Client: The target is a HicB-like antitoxin domain-containing protein from the Patescibacteria group: MVKQLILTTKIWKEGRWFVAYSPEFEVASQGKTKEEAEKNLKIAINLFLETAKKKGTLLQILKESGFIKEKNDWLMPSIIIFPFEVKV

The starting nanobody, numbered sequentially along its chain, is: QVQLQESGGGLVQAGSSLRLACAATGSIVRALRMGWYRQAPGKQRGMVAIIRSDGSTKYADSVKGRFTISRDNAKNTVYLQMNSLKPEDTATYYCHAYALSADGVPGFSQDYWGQGTQVTVSS

Computed backbone of the complex, before any changes:
């Protein structure tokens, strides 16, 4: 049983839409606000995971996304955010 | 709605090459990935090649070294160069895109499929 996953989200604006992206599952969403895009992303993630459960591929997908099975939990991969100076 | 149009299929002899193309038309905003899947009679549709928006690729083991996927992001078009074709490659080849629609409905990425193009490789 999977209790909880900790996921990351990248959100940006494209034209009139906010786009939200899940790097772990490679699904995206859009909305007129950041909040709407985030809500839609959660819907997309749930649909993706339900499909993976039905196909029997959920555990493999979690492993391929970098999660590590620990007894009762799935531990997320390390996330590092750092400044990078770009010379243009 | 997003529509995918395949071209380039046909009947060829073993050892020949074919180049498939797939153009995404309609209200596409962003294709997260595009690719090719194939289905032979009595079998499940299977992944052949995927190319992501960052240019990274993934291939089925049975086609590695023989097939090359590429894309033109400006045109939302994906190509599959198929070299050294074998009778086992005979199948209907489907273009696939996982994308956001320009009209925002639904509000999340979905799978889009072409109608398929037949590739038949004779001995």

Consultant: Every structure and binding outcome here is a prediction from modeled complexes, not a measurement.

Client: The first mutant combines R30K, G104R, F108Y and S109W. In the binder, R30 contacts target W12 and salt-bridges E14, G104 grazes target W17 and Q30, F108 packs against target S29, I43, A44 and L47, and S109 hydrogen-bonds to target A28.

Consultant: This is predicted to be very harmful, and no reliable pose emerges. Three changes add bulk to CDR3, so crowding is plausible, but none can be singled out.

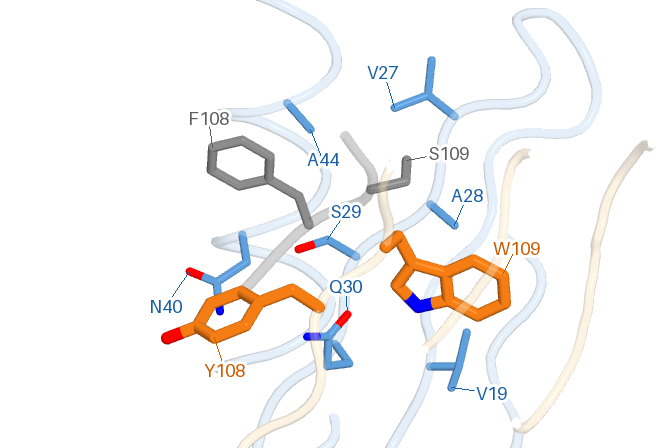
S109W and F108Y near target A28, S29 and A44, with old side chains gray, new ones orange and target residues blue. Here and below, any dashes link polar atoms that lie close in one sampled model; the description keeps to bonds found in a majority of the models.

Client: What about F108L alone, at the ring resting on the target's helical I43, A44 and L47?

Consultant: It is predicted to be harmful. The binder's placement becomes uncertain, so no contacts explain why, though leucine may fit this patch poorly.

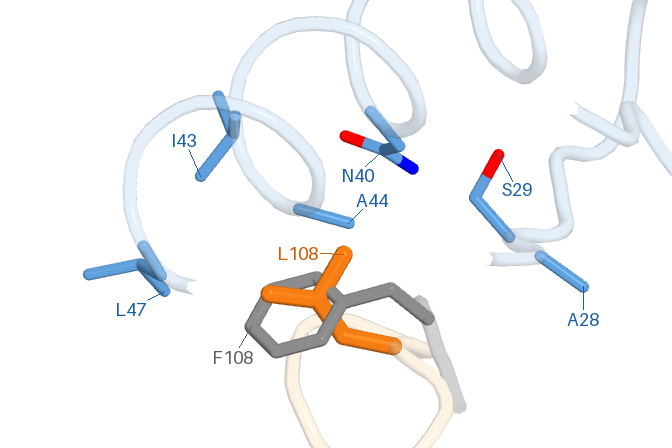
F108L beside target I43, A44 and L47.

Client: And S101G in CDR3? The serine's backbone hydrogen-bonds to target Q30.

Consultant: That is predicted to be harmless, with no real gain. Glycine makes the same backbone bond, suggesting the side chain is dispensable. The parent sequence stays.

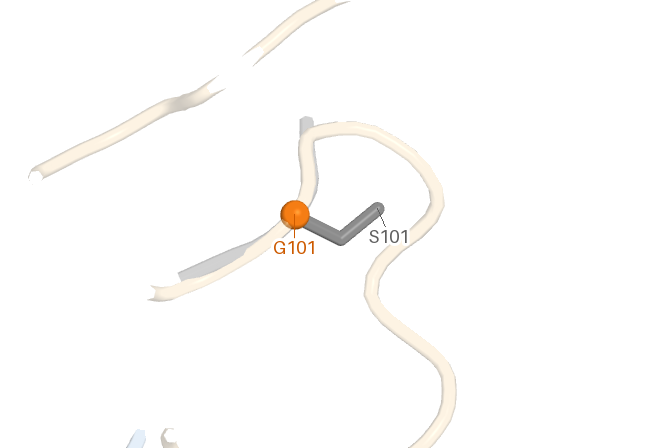
The S101G site.

Client: Take S109G. This serine packs against target A28, pairs with it backbone to backbone and makes another hydrogen bond to its backbone.

Consultant: The change is predicted to be very helpful and enters the parent sequence. Glycine keeps only the backbone pairing, but binder Y98 now hydrogen-bonds to the A28 backbone. Binder R30 also gains packing on target E14, while binder L32 loses target V27. Removing the side chain probably lets Y98 reach the target strand.

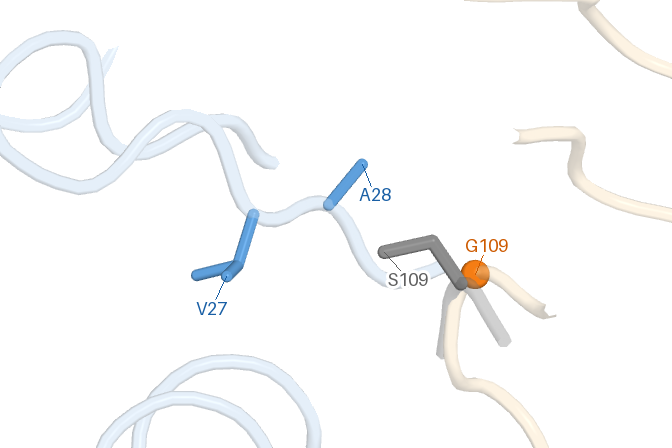
S109G beside target V27 and A28.

Client: How about V29E, R33Y, Y98I and F108I? V29 rests on target W17, R33 bonds to the target's E26 backbone, Y98 contacts target V27 and A28, and F108 covers the helical patch.

Consultant: Together they are predicted to be very harmful, leaving no trustworthy pose. Isoleucine cannot make Y98's hydrogen bond, which is one possible cause among several.

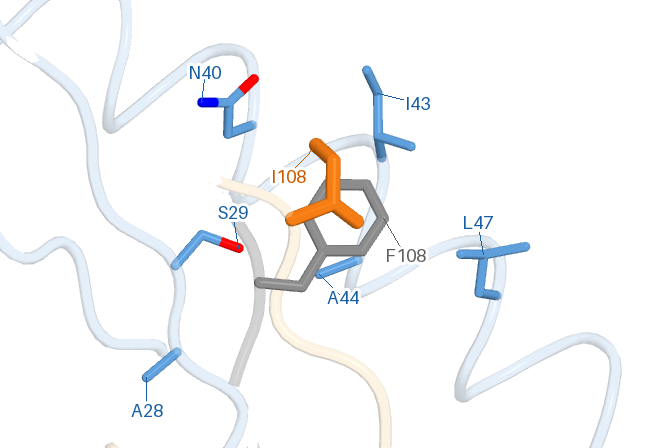
F108I near target I43, A44 and L47.

Client: G104S and P106D alter two CDR3 residues with no steady target contact. What happens?

Consultant: The pair is predicted to be helpful, and both join the parent sequence. S104 only brushes target Q30, and D106 target N40. Such light contacts explain little; the loop's shape may matter.

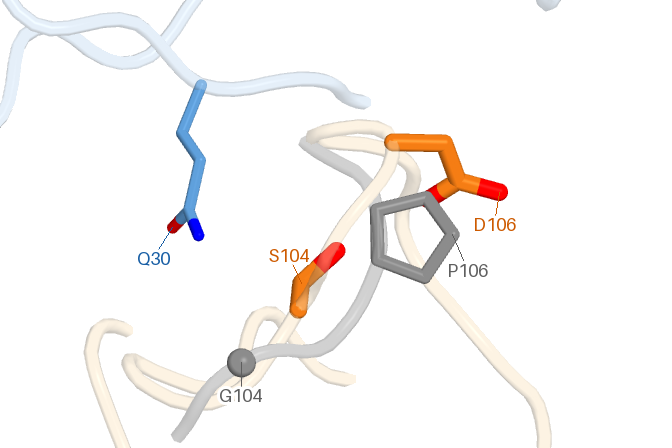
G104S and P106D near target Q30, with the old binder laid onto the new pose.

Client: Consider R30S, L32I, A102P and F108A. R30 contacts target W12 and E14, L32 packs on target W12, Y21 and A28, A102 skims target W17 and Q30, and F108 covers target N40 and the helical patch.

Consultant: This mutant is predicted to be harmless, about level with the parent sequence, which stays. I32 and P102 keep the old contacts, S30 touches E14 without a salt bridge, and A108 hardly reaches the target. Neither that bridge nor the ring seems essential here.

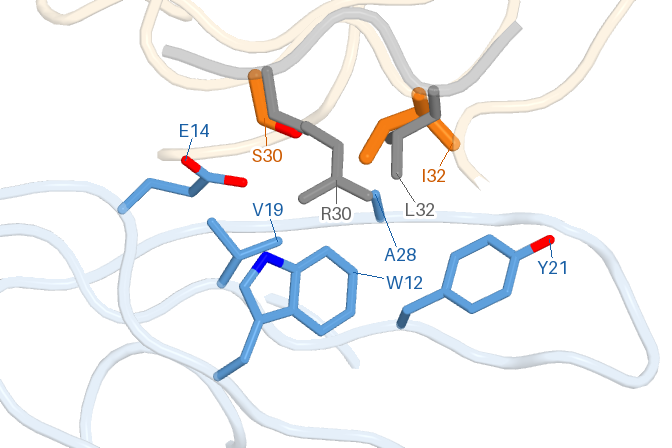
L32I and R30S among target W12, E14, Y21 and A28.

Client: What of V29A, L32F, Y98L and F108H? V29 touches target E14 and W17, L32 lies against target W12, Y21 and A28, Y98 bonds to target A28, and F108 meets the helix.

Consultant: The set is predicted to be very harmful, with no dependable pose. Crowding at 32, a more polar ring at 108 or losing the tyrosine could each contribute.

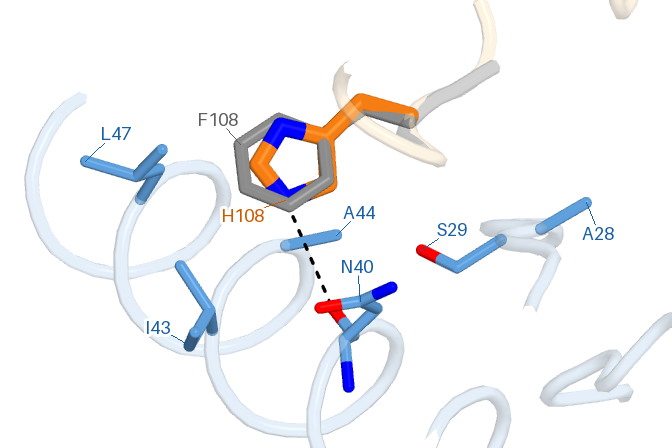
F108H near target I43, A44 and L47.

Client: And F108I by itself, where the ring contacts target N40, I43, A44 and L47?

Consultant: It is predicted to be harmless but no better, so it is not kept. Isoleucine holds I43 and A44, apparently enough. The contacts do not explain why leucine fared worse, though that was in a different parent sequence.

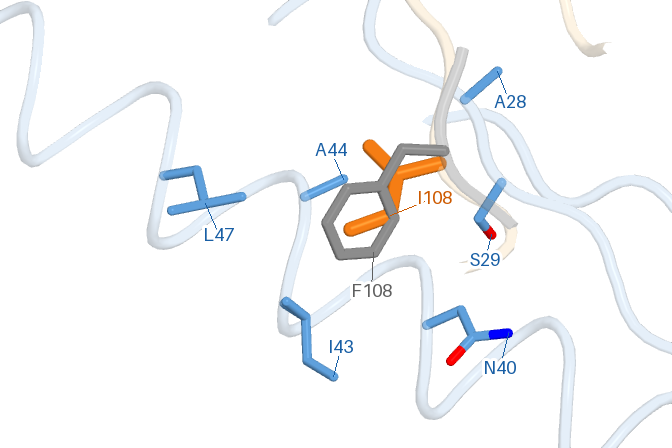
F108I against target I43 and A44.

Client: Now R30Y, L32N, Y98G and L100I. R30 salt-bridges target E14, while L32, Y98 and L100 all pack on target A28, with L100 also covering target V19, S29 and Q30.

Consultant: These are predicted to be very harmful, and the model finds no convincing pose. A polar residue at 32 and no side chain at 98 probably weaken the packing around A28, though blame cannot be divided.

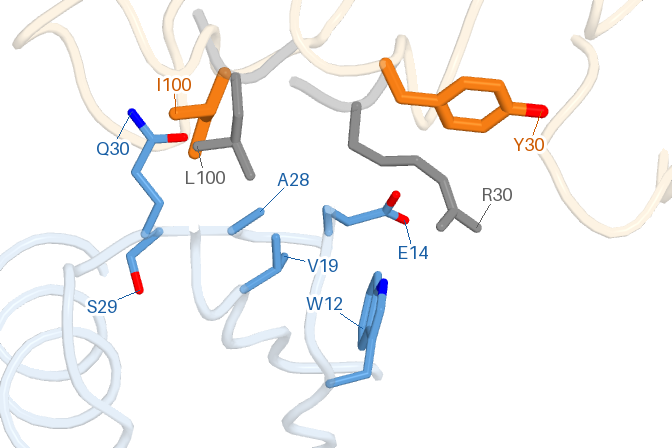
R30Y and L100I near target W12, E14, V19 and A28, with the mutant laid onto the earlier pose.

Client: How do R30S, A31I, S53R and F108I fare? R30 engages target W12 and E14, A31 and S53 have no steady partners, and F108 lies on the helix.

Consultant: The combination is predicted to be helpful and becomes the parent sequence. R53, in CDR2, takes over the W12 packing and E14 salt bridge, while S30 hydrogen-bonds to E14. I108 touches I43 and A44, and I31 has no steady contact. Giving the glutamate two partners may explain the gain, but neither change is isolated.

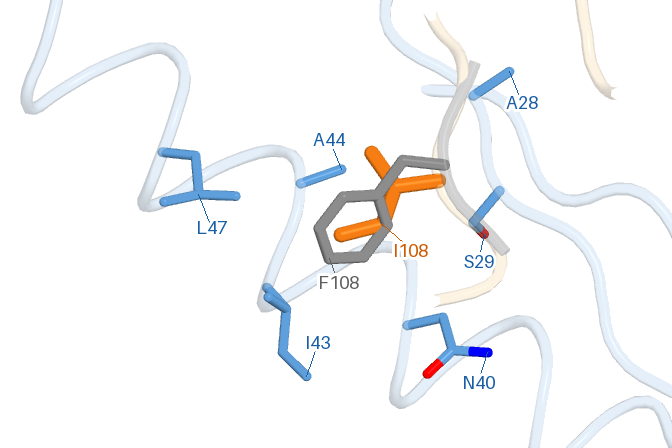
F108I beside target I43, A44 and L47.

Client: What about V29R, Y98S, L100E and G107S? V29 contacts target W17, Y98 and L100 flank target A28, and G107 pairs with the target's Q30 backbone.

Consultant: They are predicted to be very harmful; the pose is no longer reliable. Putting charges at two nonpolar contacts and removing the tyrosine ring are both likely costs.

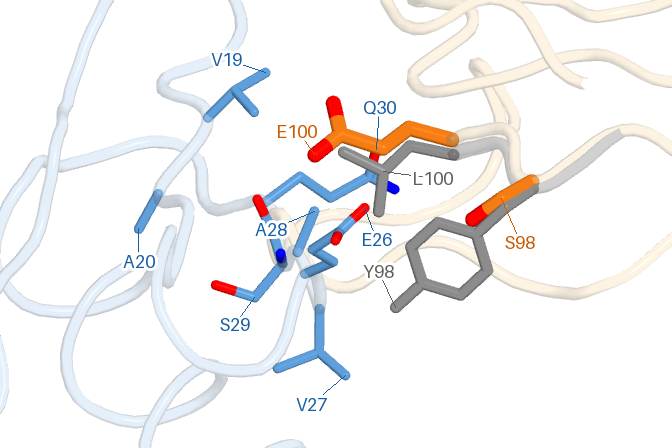
L100E and Y98S near target V19, V27 and A28, with the mutant laid onto the earlier pose.

Client: Take S30D, Y98A, S104N and I108V. S30 bonds to target E14, Y98 holds target V27 and A28, S104 grazes target Q30, and I108 touches target I43 and A44.

Consultant: This too is predicted to be very harmful. D30 puts negative charge beside E14, A98 loses contact, V108 keeps only A44, and N104 still grazes Q30. Binder L32 also loses target W12. Repulsion and thinner packing probably add up.

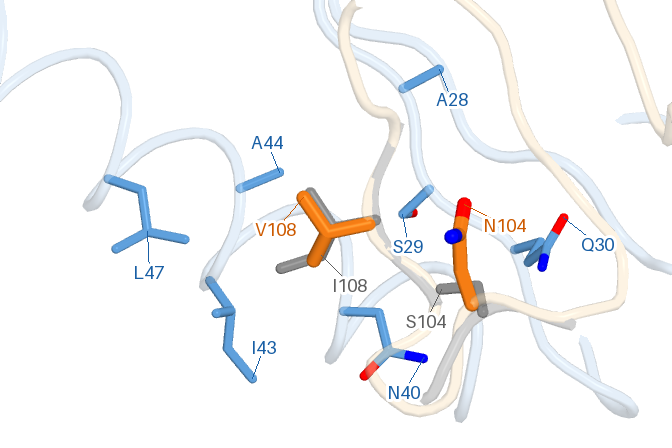
I108V and S104N near target Q30, I43 and A44.

Client: Suppose R53S and I108F restore two starting residues. R53 contacts target W12 and E14, and I108 target I43 and A44.

Consultant: Reverting them is predicted to be very harmful. Neither new residue makes steady contact. With S30 retained, E14 has lost its arginine partner, but an earlier mutant tolerated that, so it is unlikely to be the whole reason.

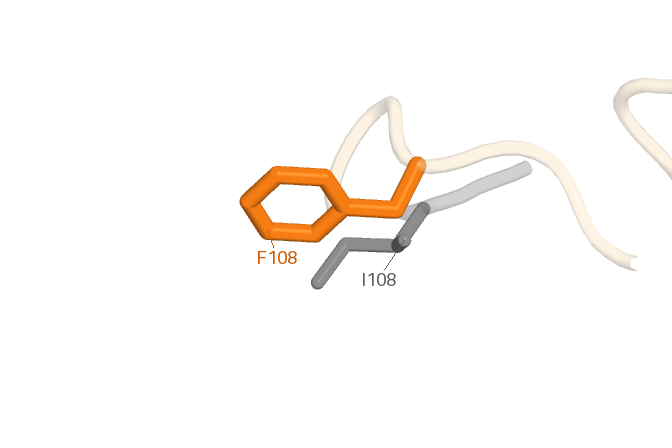
I108F, with the old binder laid onto the new pose.

Client: And D106F, where the aspartate just brushes target N40?

Consultant: It is predicted to be harmless, making little difference, and D106 stays. Phenylalanine also only brushes N40, so this position probably has no need for a charge.

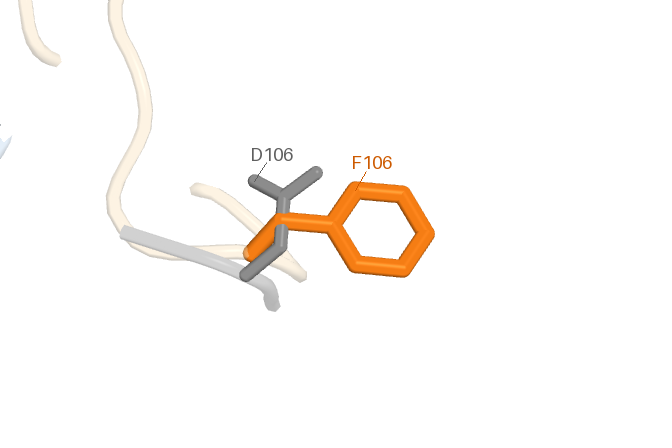
The D106F site.

Client: What about S30N and Y98N? S30 hydrogen-bonds to target E14, and Y98 packs on target V27 and A28 and bonds to the A28 backbone.

Consultant: The two are predicted to be very harmful. N30 keeps the hydrogen bond but not the packing on E14, N98 loses contact, and binder L32 leaves target W12. Losing the tyrosine is the likelier cause, since asparagine is much shorter.

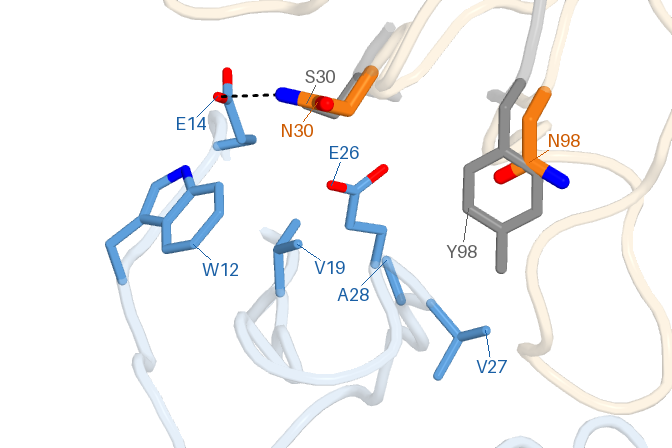
S30N and Y98N near target E14, V27 and A28.

Client: Then S101T and G109M? The old residues bond through their backbones to target Q30 and A28, respectively.

Consultant: This pair is predicted to be very harmful. Both bonds survive, and binder R33 even gains a salt bridge to target E26. But M109 packs on V27 and A28, while binder Y98 loses its V27 packing and A28 bond, and binder L32 loses target W12. Methionine probably displaces the tyrosine.

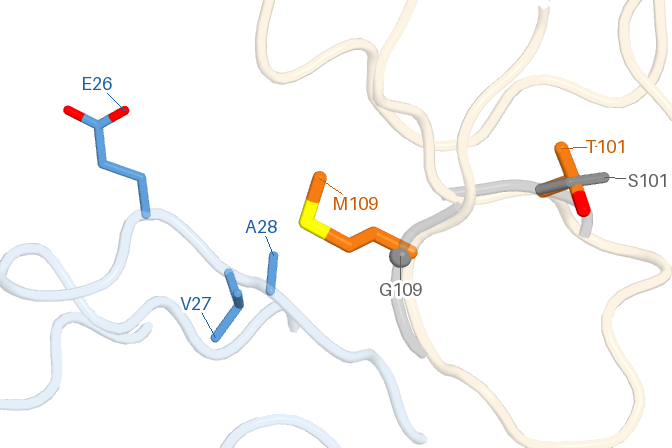
G109M and S101T near target E26, V27 and A28.

Client: Which design is best overall?

Consultant: The one carrying R30S, A31I, S53R, G104S, P106D, F108I and S109G, which is predicted to bind far better than the start: QVQLQESGGGLVQAGSSLRLACAATGSIVSILRMGWYRQAPGKQRGMVAIIRRDGSTKYADSVKGRFTISRDNAKNTVYLQMNSLKPEDTATYYCHAYALSADSVDGIGQDYWGQGTQVTVSS

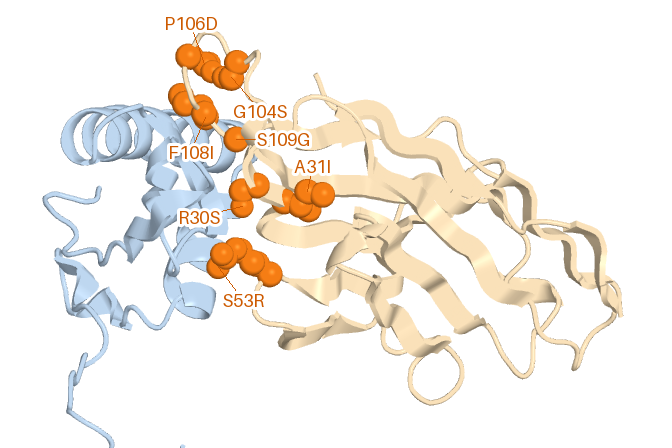
The final complex, with the target pale blue, the binder pale orange and the changed side chains as orange spheres.

Client: So what does this target want from a binder?

Consultant: The predictions favor backbone pairing with target A28 and Q30 through binder G109 and G107. Glycine at 109 appears to leave room for Y98, whose ring and hydrogen bond engage target V27 and A28. Every mutant replacing Y98 fares far worse, though always alongside other changes.

Around that core, they favor aliphatic side chains at binder 29, 32 and 100, against target W17, W12, Y21 and V19. Target E14 suits R53 with a small hydrogen-bonding partner at 30, and target E26 pairs with binder R52 and R33. Isoleucine at 108 suffices for target I43 and A44, while 101 and 106 tolerate change. The things to avoid appear to be bulk at 109, losing Y98, negative charge beside E14, and polar or charged residues at the nonpolar contacts.